The target is a DUF4364 domain-containing protein from Pseudobutyrivibrio, possibly a single domain of the full protein. Its binding site is mostly helical, with contributions from loops and strands, and it mixes exposed aromatic and aliphatic side chains with acidic and polar ones.

Target sequence: MAEPTMIYKITILELLHRSGFPLSNSQITDFFLEGDLTDYFTAQQAISDDEDAGLIKSVTNHNNTTYSITDEGNKTLELFKEKITPALSKDINKYLKANSISMKEENSYKATYFKADRGGYVVQLRITENEVPTIDVSFHVGSKEIAETLCNNWKVKAQEVYDSLLDILMN

Starting design, a 76-residue minibinder: DLKWKDSEINEKDFARFAKAVKGPGVKPPNFKEFFKKDGTLYMTKQRFDELIKLAEKSPKVAEKILKSFENYKKSQ

The predicted pose of the binder on its target:
Amino acid sequence: MAEPTMIYKITILELLHRSGFPLSNSQITDFFLEGDLTDYFTAQQAISDDEDAGLIKSVTNHNNTTYSITDEGNKTLELFKEKITPALSKDINKYLKANSISMKEENSYKATYFKADRGGYVVQLRITENEVPTIDVSFHVGSKEIAETLCNNWKVKAQEVYDSLLDILMN
Amino acid sequence: DLKWKDSEINEKDFARFAKAVKGPGVKPPNFKEFFKKDGTLYMTKQRFDELIKLAEKSPKVAEKILKSFENYKKSQ
Repeated sequence: MAEPTMIYKITILELLHRSGFPLSNSQITDFFLEGDLTDYFTAQQAISDDEDAGLIKSVTNHNNTTYSITDEGNKTLELFKEKITPALSKDINKYLKANSISMKEENSYKATYFKADRGGYVVQLRITENEVPTIDVSFHVGSKEIAETLCNNWKVKAQEVYDSLLDILMN
Repeated sequence: DLKWKDSEINEKDFARFAKAVKGPGVKPPNFKEFFKKDGTLYMTKQRFDELIKLAEKSPKVAEKILKSFENYKKSQ
């Protein structure tokens, strides 16, 4: 009985999570209608239920209501994320891309270092997009301070490094 | 009725909605379709304005909005 309604509530949480910024009532509703997932009133009820449960919060400004996922909403999403089918996940990404909505990149710029057996440090610098590495480089450096500097700068400069590397190698 | 007159939603709003879901020149739907049985308005003007804008964005979405209202009406 409540299973179809539950999937819509979790879908809203995933949509807001991937967006990484507030979405309007109309944007959430549009997703459900364009995708033939449910009707207008069922979509509105799912939004209301998530808000009443404290899983999303709303802000109304200039005759527009936008929603953001809360900490409790993120915890709930993690518990039920497996109910998001591959097809639904694809539909979420397609909608966000088609409507020029920013998508939150998950673990995009990873940097770590560890002490090497022969002394010094090994620094691993990685760019991933949805768990798929696009670049993965390792450096051997002599000091912890250098390793930390590389890791800290990677988070800020990783995209510039990747773009520069690609440009150098392609030309 | 006083309940209807207290609503911020007016006949111009309903005409815009009707145009968005059915095309130009269509008369607005019966205003009673947007009121509960007790005569209160089903939704706020803000929500209705958002609904109108959504229907104006896409003919596919507009059709689904209209069908949602038709199905809601049958459930009453």

Nothing here is measured in a laboratory: every structure is modelled, and every effect is judged from a computed assessment of the interface.

The binder initially engages the site mainly through its second and third helices. Helix 2 runs past target N25, T29, D30 and Y40, while helix 3 covers target L33, E34, Y40 and F41. Each variant is made from, and compared with, the working design, meaning the best one so far.

We begin with L41I, in a binder loop where the leucine has no consistent contact with the target. The replacement is computed to be neutral, and the working design is unchanged. The isoleucine does lie against target F41, so a new hydrophobic contact need not improve a design.

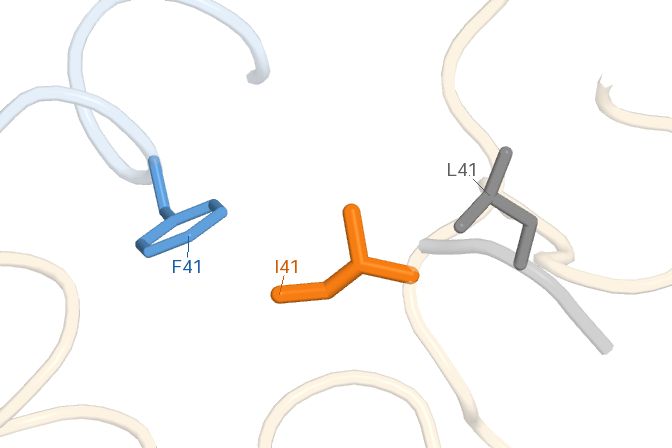
L41I beside target F41, with the old side chain in gray, the new one in orange and the target in blue. These views use one predicted model apiece and draw its polar contacts as dashes; the description keeps to bonds found in a majority of the models.

The next variant combines L41I with V21L and P24Q in helix 1. None of the old residues holds a contact with the target. Together they are computed to be favorable, and all three enter the working design. I41 again meets target F41, while L21 and Q24 stay clear of the interface. Elsewhere, binder L2 reaches target F41, L54 reaches target Y40 and the E50 backbone hydrogen-bonds to target S26, although I65 leaves target L33. Since L41I alone is neutral, the helix 1 replacements may act indirectly through the binder's shape, but their roles cannot be separated.

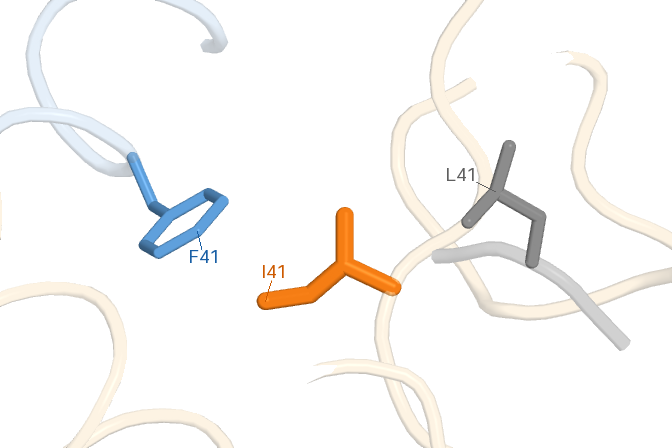
L41I and target F41, with the earlier binder superimposed on the new pose.

Now take D49T, V61L and Y72F together. In helix 2, D49 grazes target N63; in helix 3, V61 rests on target E34 and Y72 on target F41. This combination is computed to be strongly unfavorable. T49 has no lasting contact, L61 touches target L33 as well as E34, and F72 stays on target F41. Binder R47 and K64 gain hydrogen bonds, but E50, L54 and K60 lose links to target S26, Y40 and E34, respectively. The binder may be seated differently, though no single replacement can be blamed.

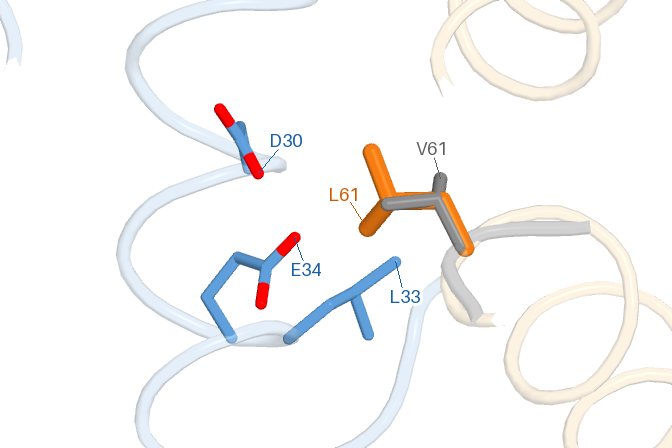
V61L near target D30, L33 and E34.

K64F changes a helix 3 lysine that lies against target L33 and D36 and forms a salt bridge with the latter. The effect is computed to be very unfavorable, and the variant cannot be placed reliably on the target. Lysine offers a flexible hydrocarbon stem to the leucine and a positive tip to the aspartate. A rigid, uncharged ring probably cannot serve both neighbors.

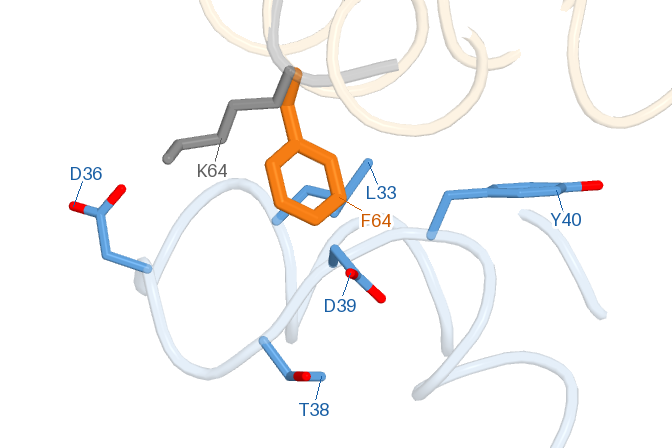
K64F overlaid on the earlier pose, with target L33, D36, T38, D39 and Y40.

One turn earlier, K60S replaces a lysine that rests on target E34, hydrogen-bonds to its backbone and pairs with target D36. Here the change is computed to be about neutral and is not kept. Serine makes no stable contact, and E50 loses its backbone bond to target S26, while K64 gains a bond to the backbone of target L33. The interactions of K60 seem dispensable, perhaps because K64 also reaches target D36.

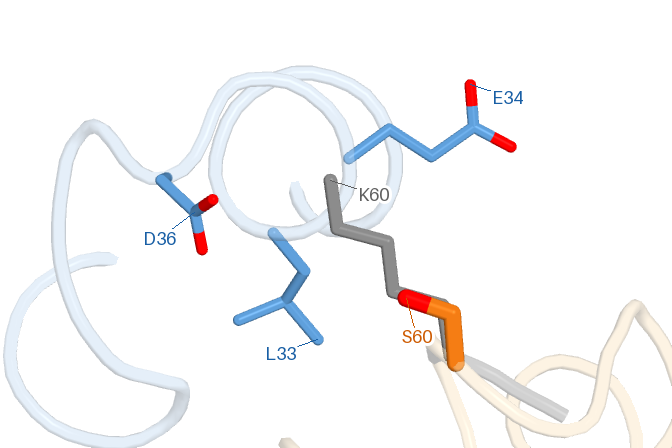
K60S beside target L33, E34 and D36.

Y72W enlarges the helix 3 aromatic residue that sits on target F41. It is computed to be unfavorable. Tryptophan keeps that contact, and binder R47 gains a hydrogen bond to target Q44, so the contacts do not explain the decline. The bulkier ring may simply fit less well.

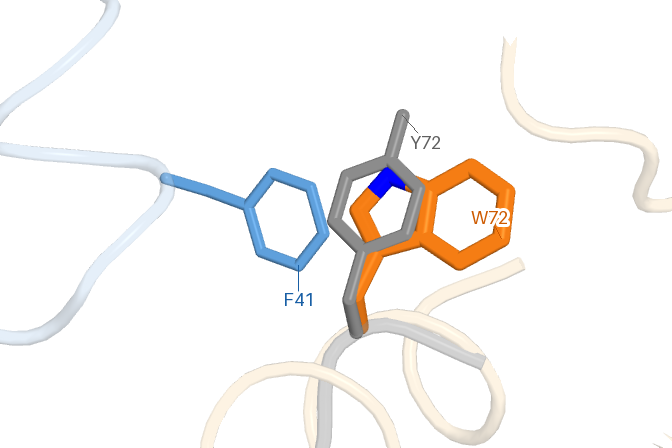
Y72W against target F41.

With D49H we return to the helix 2 aspartate that only brushes target N63. Histidine is computed to make little difference, and the working design keeps D49. The new side chain has no persistent partner, consistent with a position at the margin of the interface.

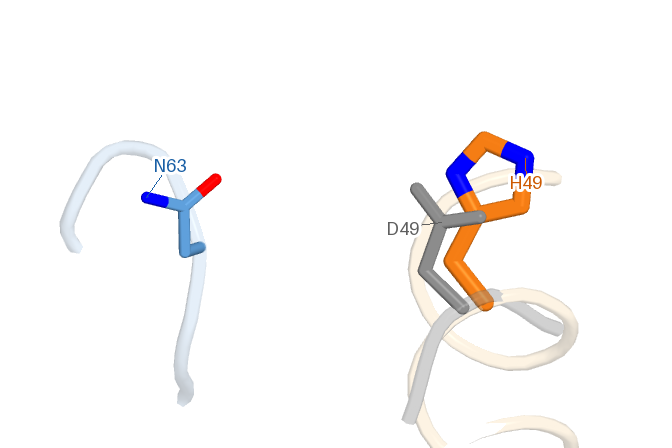
D49H near target N63.

L54G removes a helix 2 side chain nestled among target S26, T29, D30 and Y40. This is computed to be highly unfavorable, with no dependable bound pose. Glycine likely leaves a gap where leucine covered the target surface, and its flexibility may also weaken the helix.

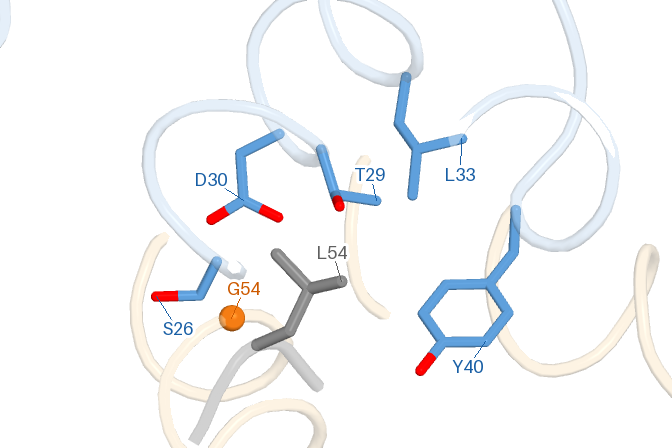
L54G with target S26, T29, D30, L33 and Y40.

Another variant joins L2E, I41L and L54I. The loop residue L2 touches target F41 and Q44, I41 touches target F41, and L54 occupies the patch just described. The set is computed to be unfavorable. E2 loses its hold on the target, L41 retains target F41, and I54 keeps target S26 and T29 but no longer reaches D30 or Y40. Lost hydrophobic coverage is a plausible cause, although this variant cannot tell us which replacement matters.

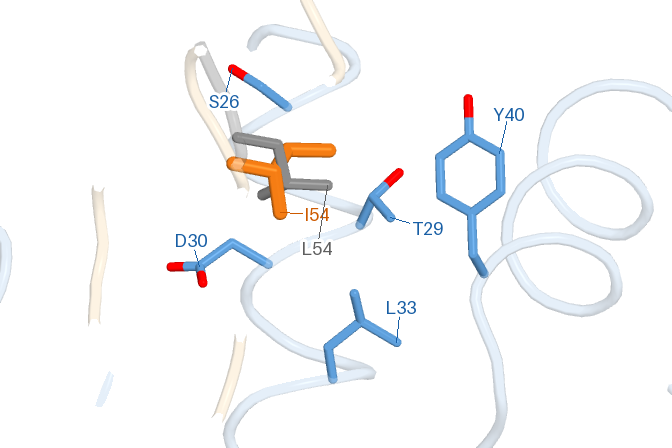
L54I with target S26, T29, D30, L33 and Y40.

In L51D, aspartate replaces the helix 2 leucine that leans on target Y40. The result is computed to be sharply unfavorable, and the binding pose becomes uncertain. Burying a carboxylate against an aromatic ring costs it its surrounding water, and the shorter side chain probably loses the leucine's fit as well.

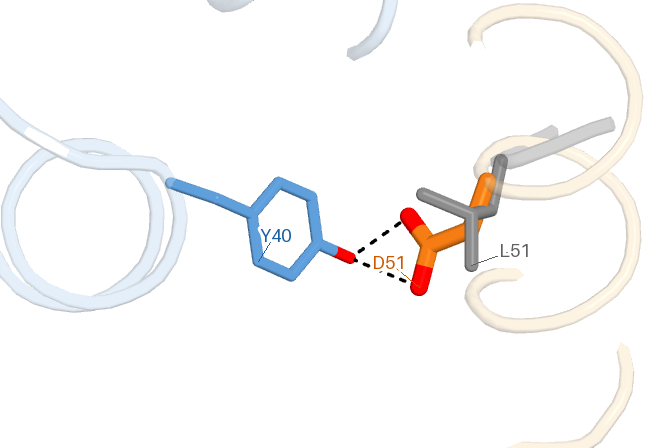
L51D beside target Y40.

Consider I41F, K64H and F69I together. Binder I41 contacts target F41, K64 spans target L33 and D36, and F69, in helix 3, touches target Y40 and F41. The variant is computed to be strongly unfavorable. The new phenylalanine still meets target F41. H64 touches target L33 and bonds to its backbone, but has a hydrogen bond to target D36 in place of the salt bridge. I69 loses target Y40, and E50 loses its backbone bond to target S26. Weaker charge pairing and reduced aromatic coverage could both contribute, but neither is isolated.

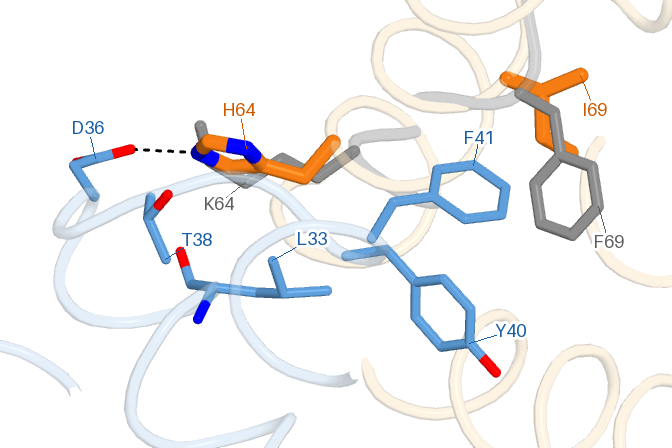
K64H and F69I with target L33, D36, T38, Y40 and F41.

E50K reverses a charge in helix 2. The glutamate hydrogen-bonds to target T65, including its backbone, and uses its own backbone to bond to target S26. The reversal is computed to be very unfavorable, leaving no trustworthy pose. A carboxylate accepts hydrogen bonds whereas the lysine amine donates them, so this polar patch probably needs an acceptor.

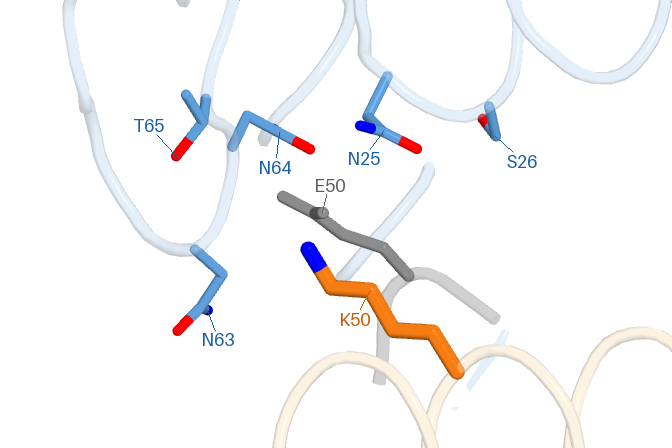
E50K among target N25, S26, N63, N64 and T65.

L51I exchanges the leucine on target Y40 for its isomer. This too is computed to be strongly unfavorable. Isoleucine still touches target Y40, and binder R47 gains a bond to target Q44, so no missing contact accounts for the result. Branching close to the backbone may fit poorly here or strain the helix. Read alongside L51D, this suggests that the position needs leucine's shape as well as its hydrophobicity.

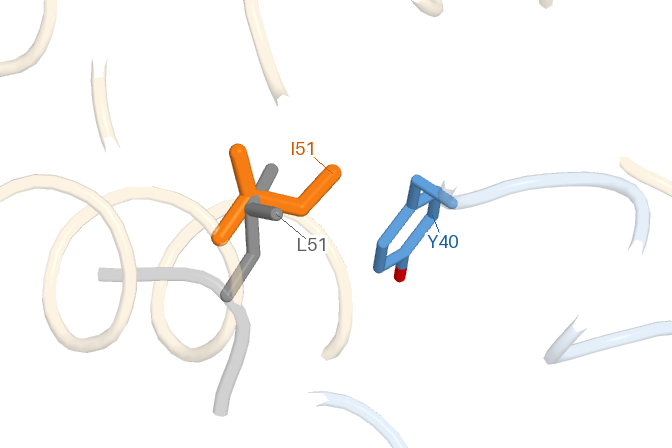
L51I beside target Y40.

S68D alters a helix 3 serine that touches target Y40 and F41 and hydrogen-bonds to the Y40 backbone. Aspartate is computed to be favorable and joins the working design. It keeps the backbone bond and now lies against target D39 and Y40. Binder E50 settles against target N25 and bonds to the side chain and backbone of target S26, giving up the bond from its own backbone. Binder L2 leaves target F41, and Q46 leaves target N63. A carboxylate may accept the Y40 backbone bond better than a hydroxyl does, enough to offset the nearby negative charge of target D39.

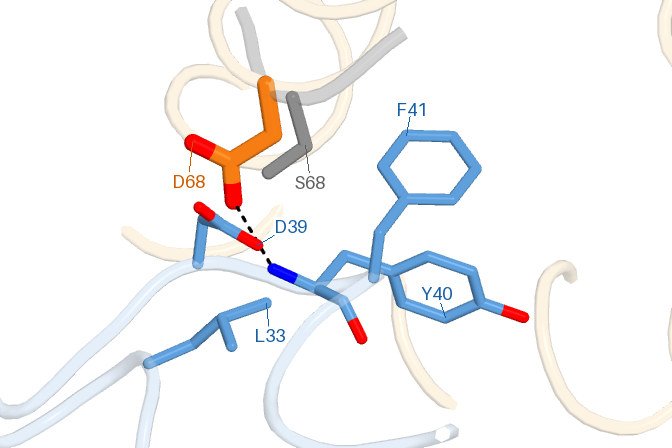
S68D with target L33, D39, Y40 and F41.

L54R puts arginine in place of the leucine that covers target S26, T29, D30 and Y40. It is computed to be severely unfavorable, and no convincing pose emerges. Although target D30 is a potential charge partner, a long, charged side chain probably cannot reproduce the snug nonpolar fit. Together with L54G, this points to a need for moderate hydrophobic bulk.

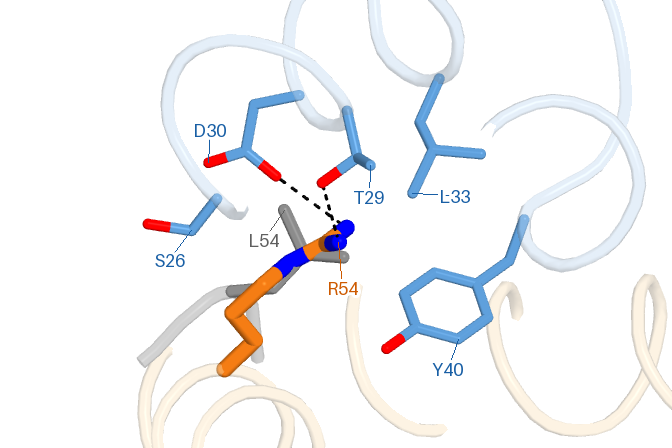
L54R with target S26, T29, D30, L33 and Y40.

D49N converts an acid to an amide at a helix 2 position that now has no regular target contact. The replacement is computed to be favorable and is carried forward. Asparagine only skims target N63, and binder I41 leaves target F41, which hardly explains the gain. Removing a negative charge near an acidic site might help, but histidine made little difference in an earlier working design, so charge alone is an incomplete account.

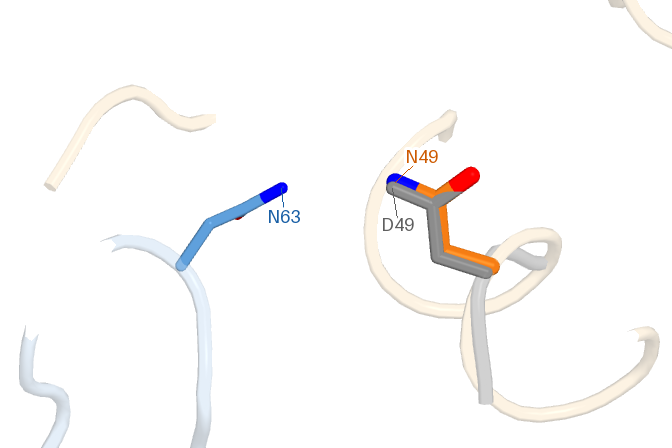
D49N near target N63, with the earlier binder superimposed on the new pose.

E63K reverses the charge of a helix 3 glutamate with no sustained target contact. The effect is computed to be neutral, so E63 stays. Lysine also finds no partner, and the position is probably too far from the target's acidic residues to profit from them.

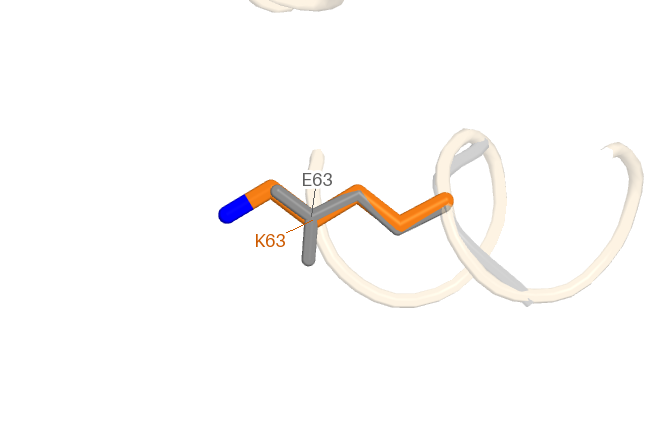
E63K, with no target residue close enough to be drawn.

The best design overall carries V21L, P24Q, L41I, D49N and S68D. It is computed to be much more favorable than the starting design, and its interface is predicted with confidence.

Final sequence: DLKWKDSEINEKDFARFAKALKGQGVKPPNFKEFFKKDGTIYMTKQRFNELIKLAEKSPKVAEKILKDFENYKKSQ

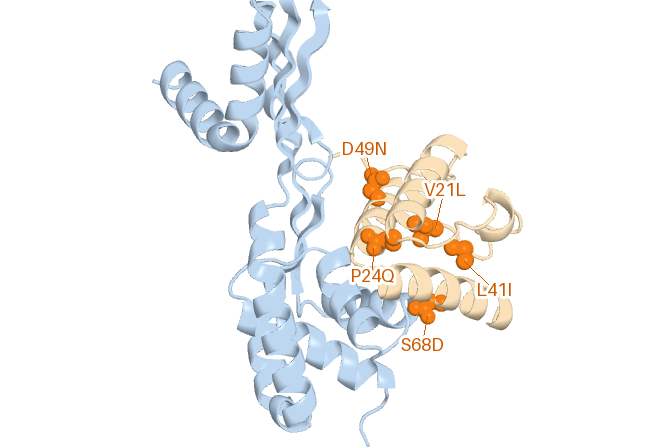
The final complex, with the target in pale blue, the binder in pale orange and side chains that differ from the start as orange spheres.

For this target, the predictions favor a nonpolar center with well-matched polar edges. Binder positions 51 and 54 favor leucine, the first against target Y40 and the second across target S26, T29, D30 and Y40. Binder F69 and Y72 supply aromatic cover for target F41, with tyrosine preferred to tryptophan at 72, and V61 lies on target L33 and E34. At the edges, the predictions favor glutamate at 50 for hydrogen bonds near target S26, aspartate at 68 for the target Y40 backbone, lysine at 64 beside target L33, and asparagine at 49. Binder Q46, K57 and S58 add polar contacts with target T65, D30 and E34, respectively, though none is varied here, while positions 60 and 63 tolerate the replacements tried. The changes to avoid are aspartate or isoleucine at 51, glycine or arginine at 54, a charge reversal at 50 and phenylalanine at 64.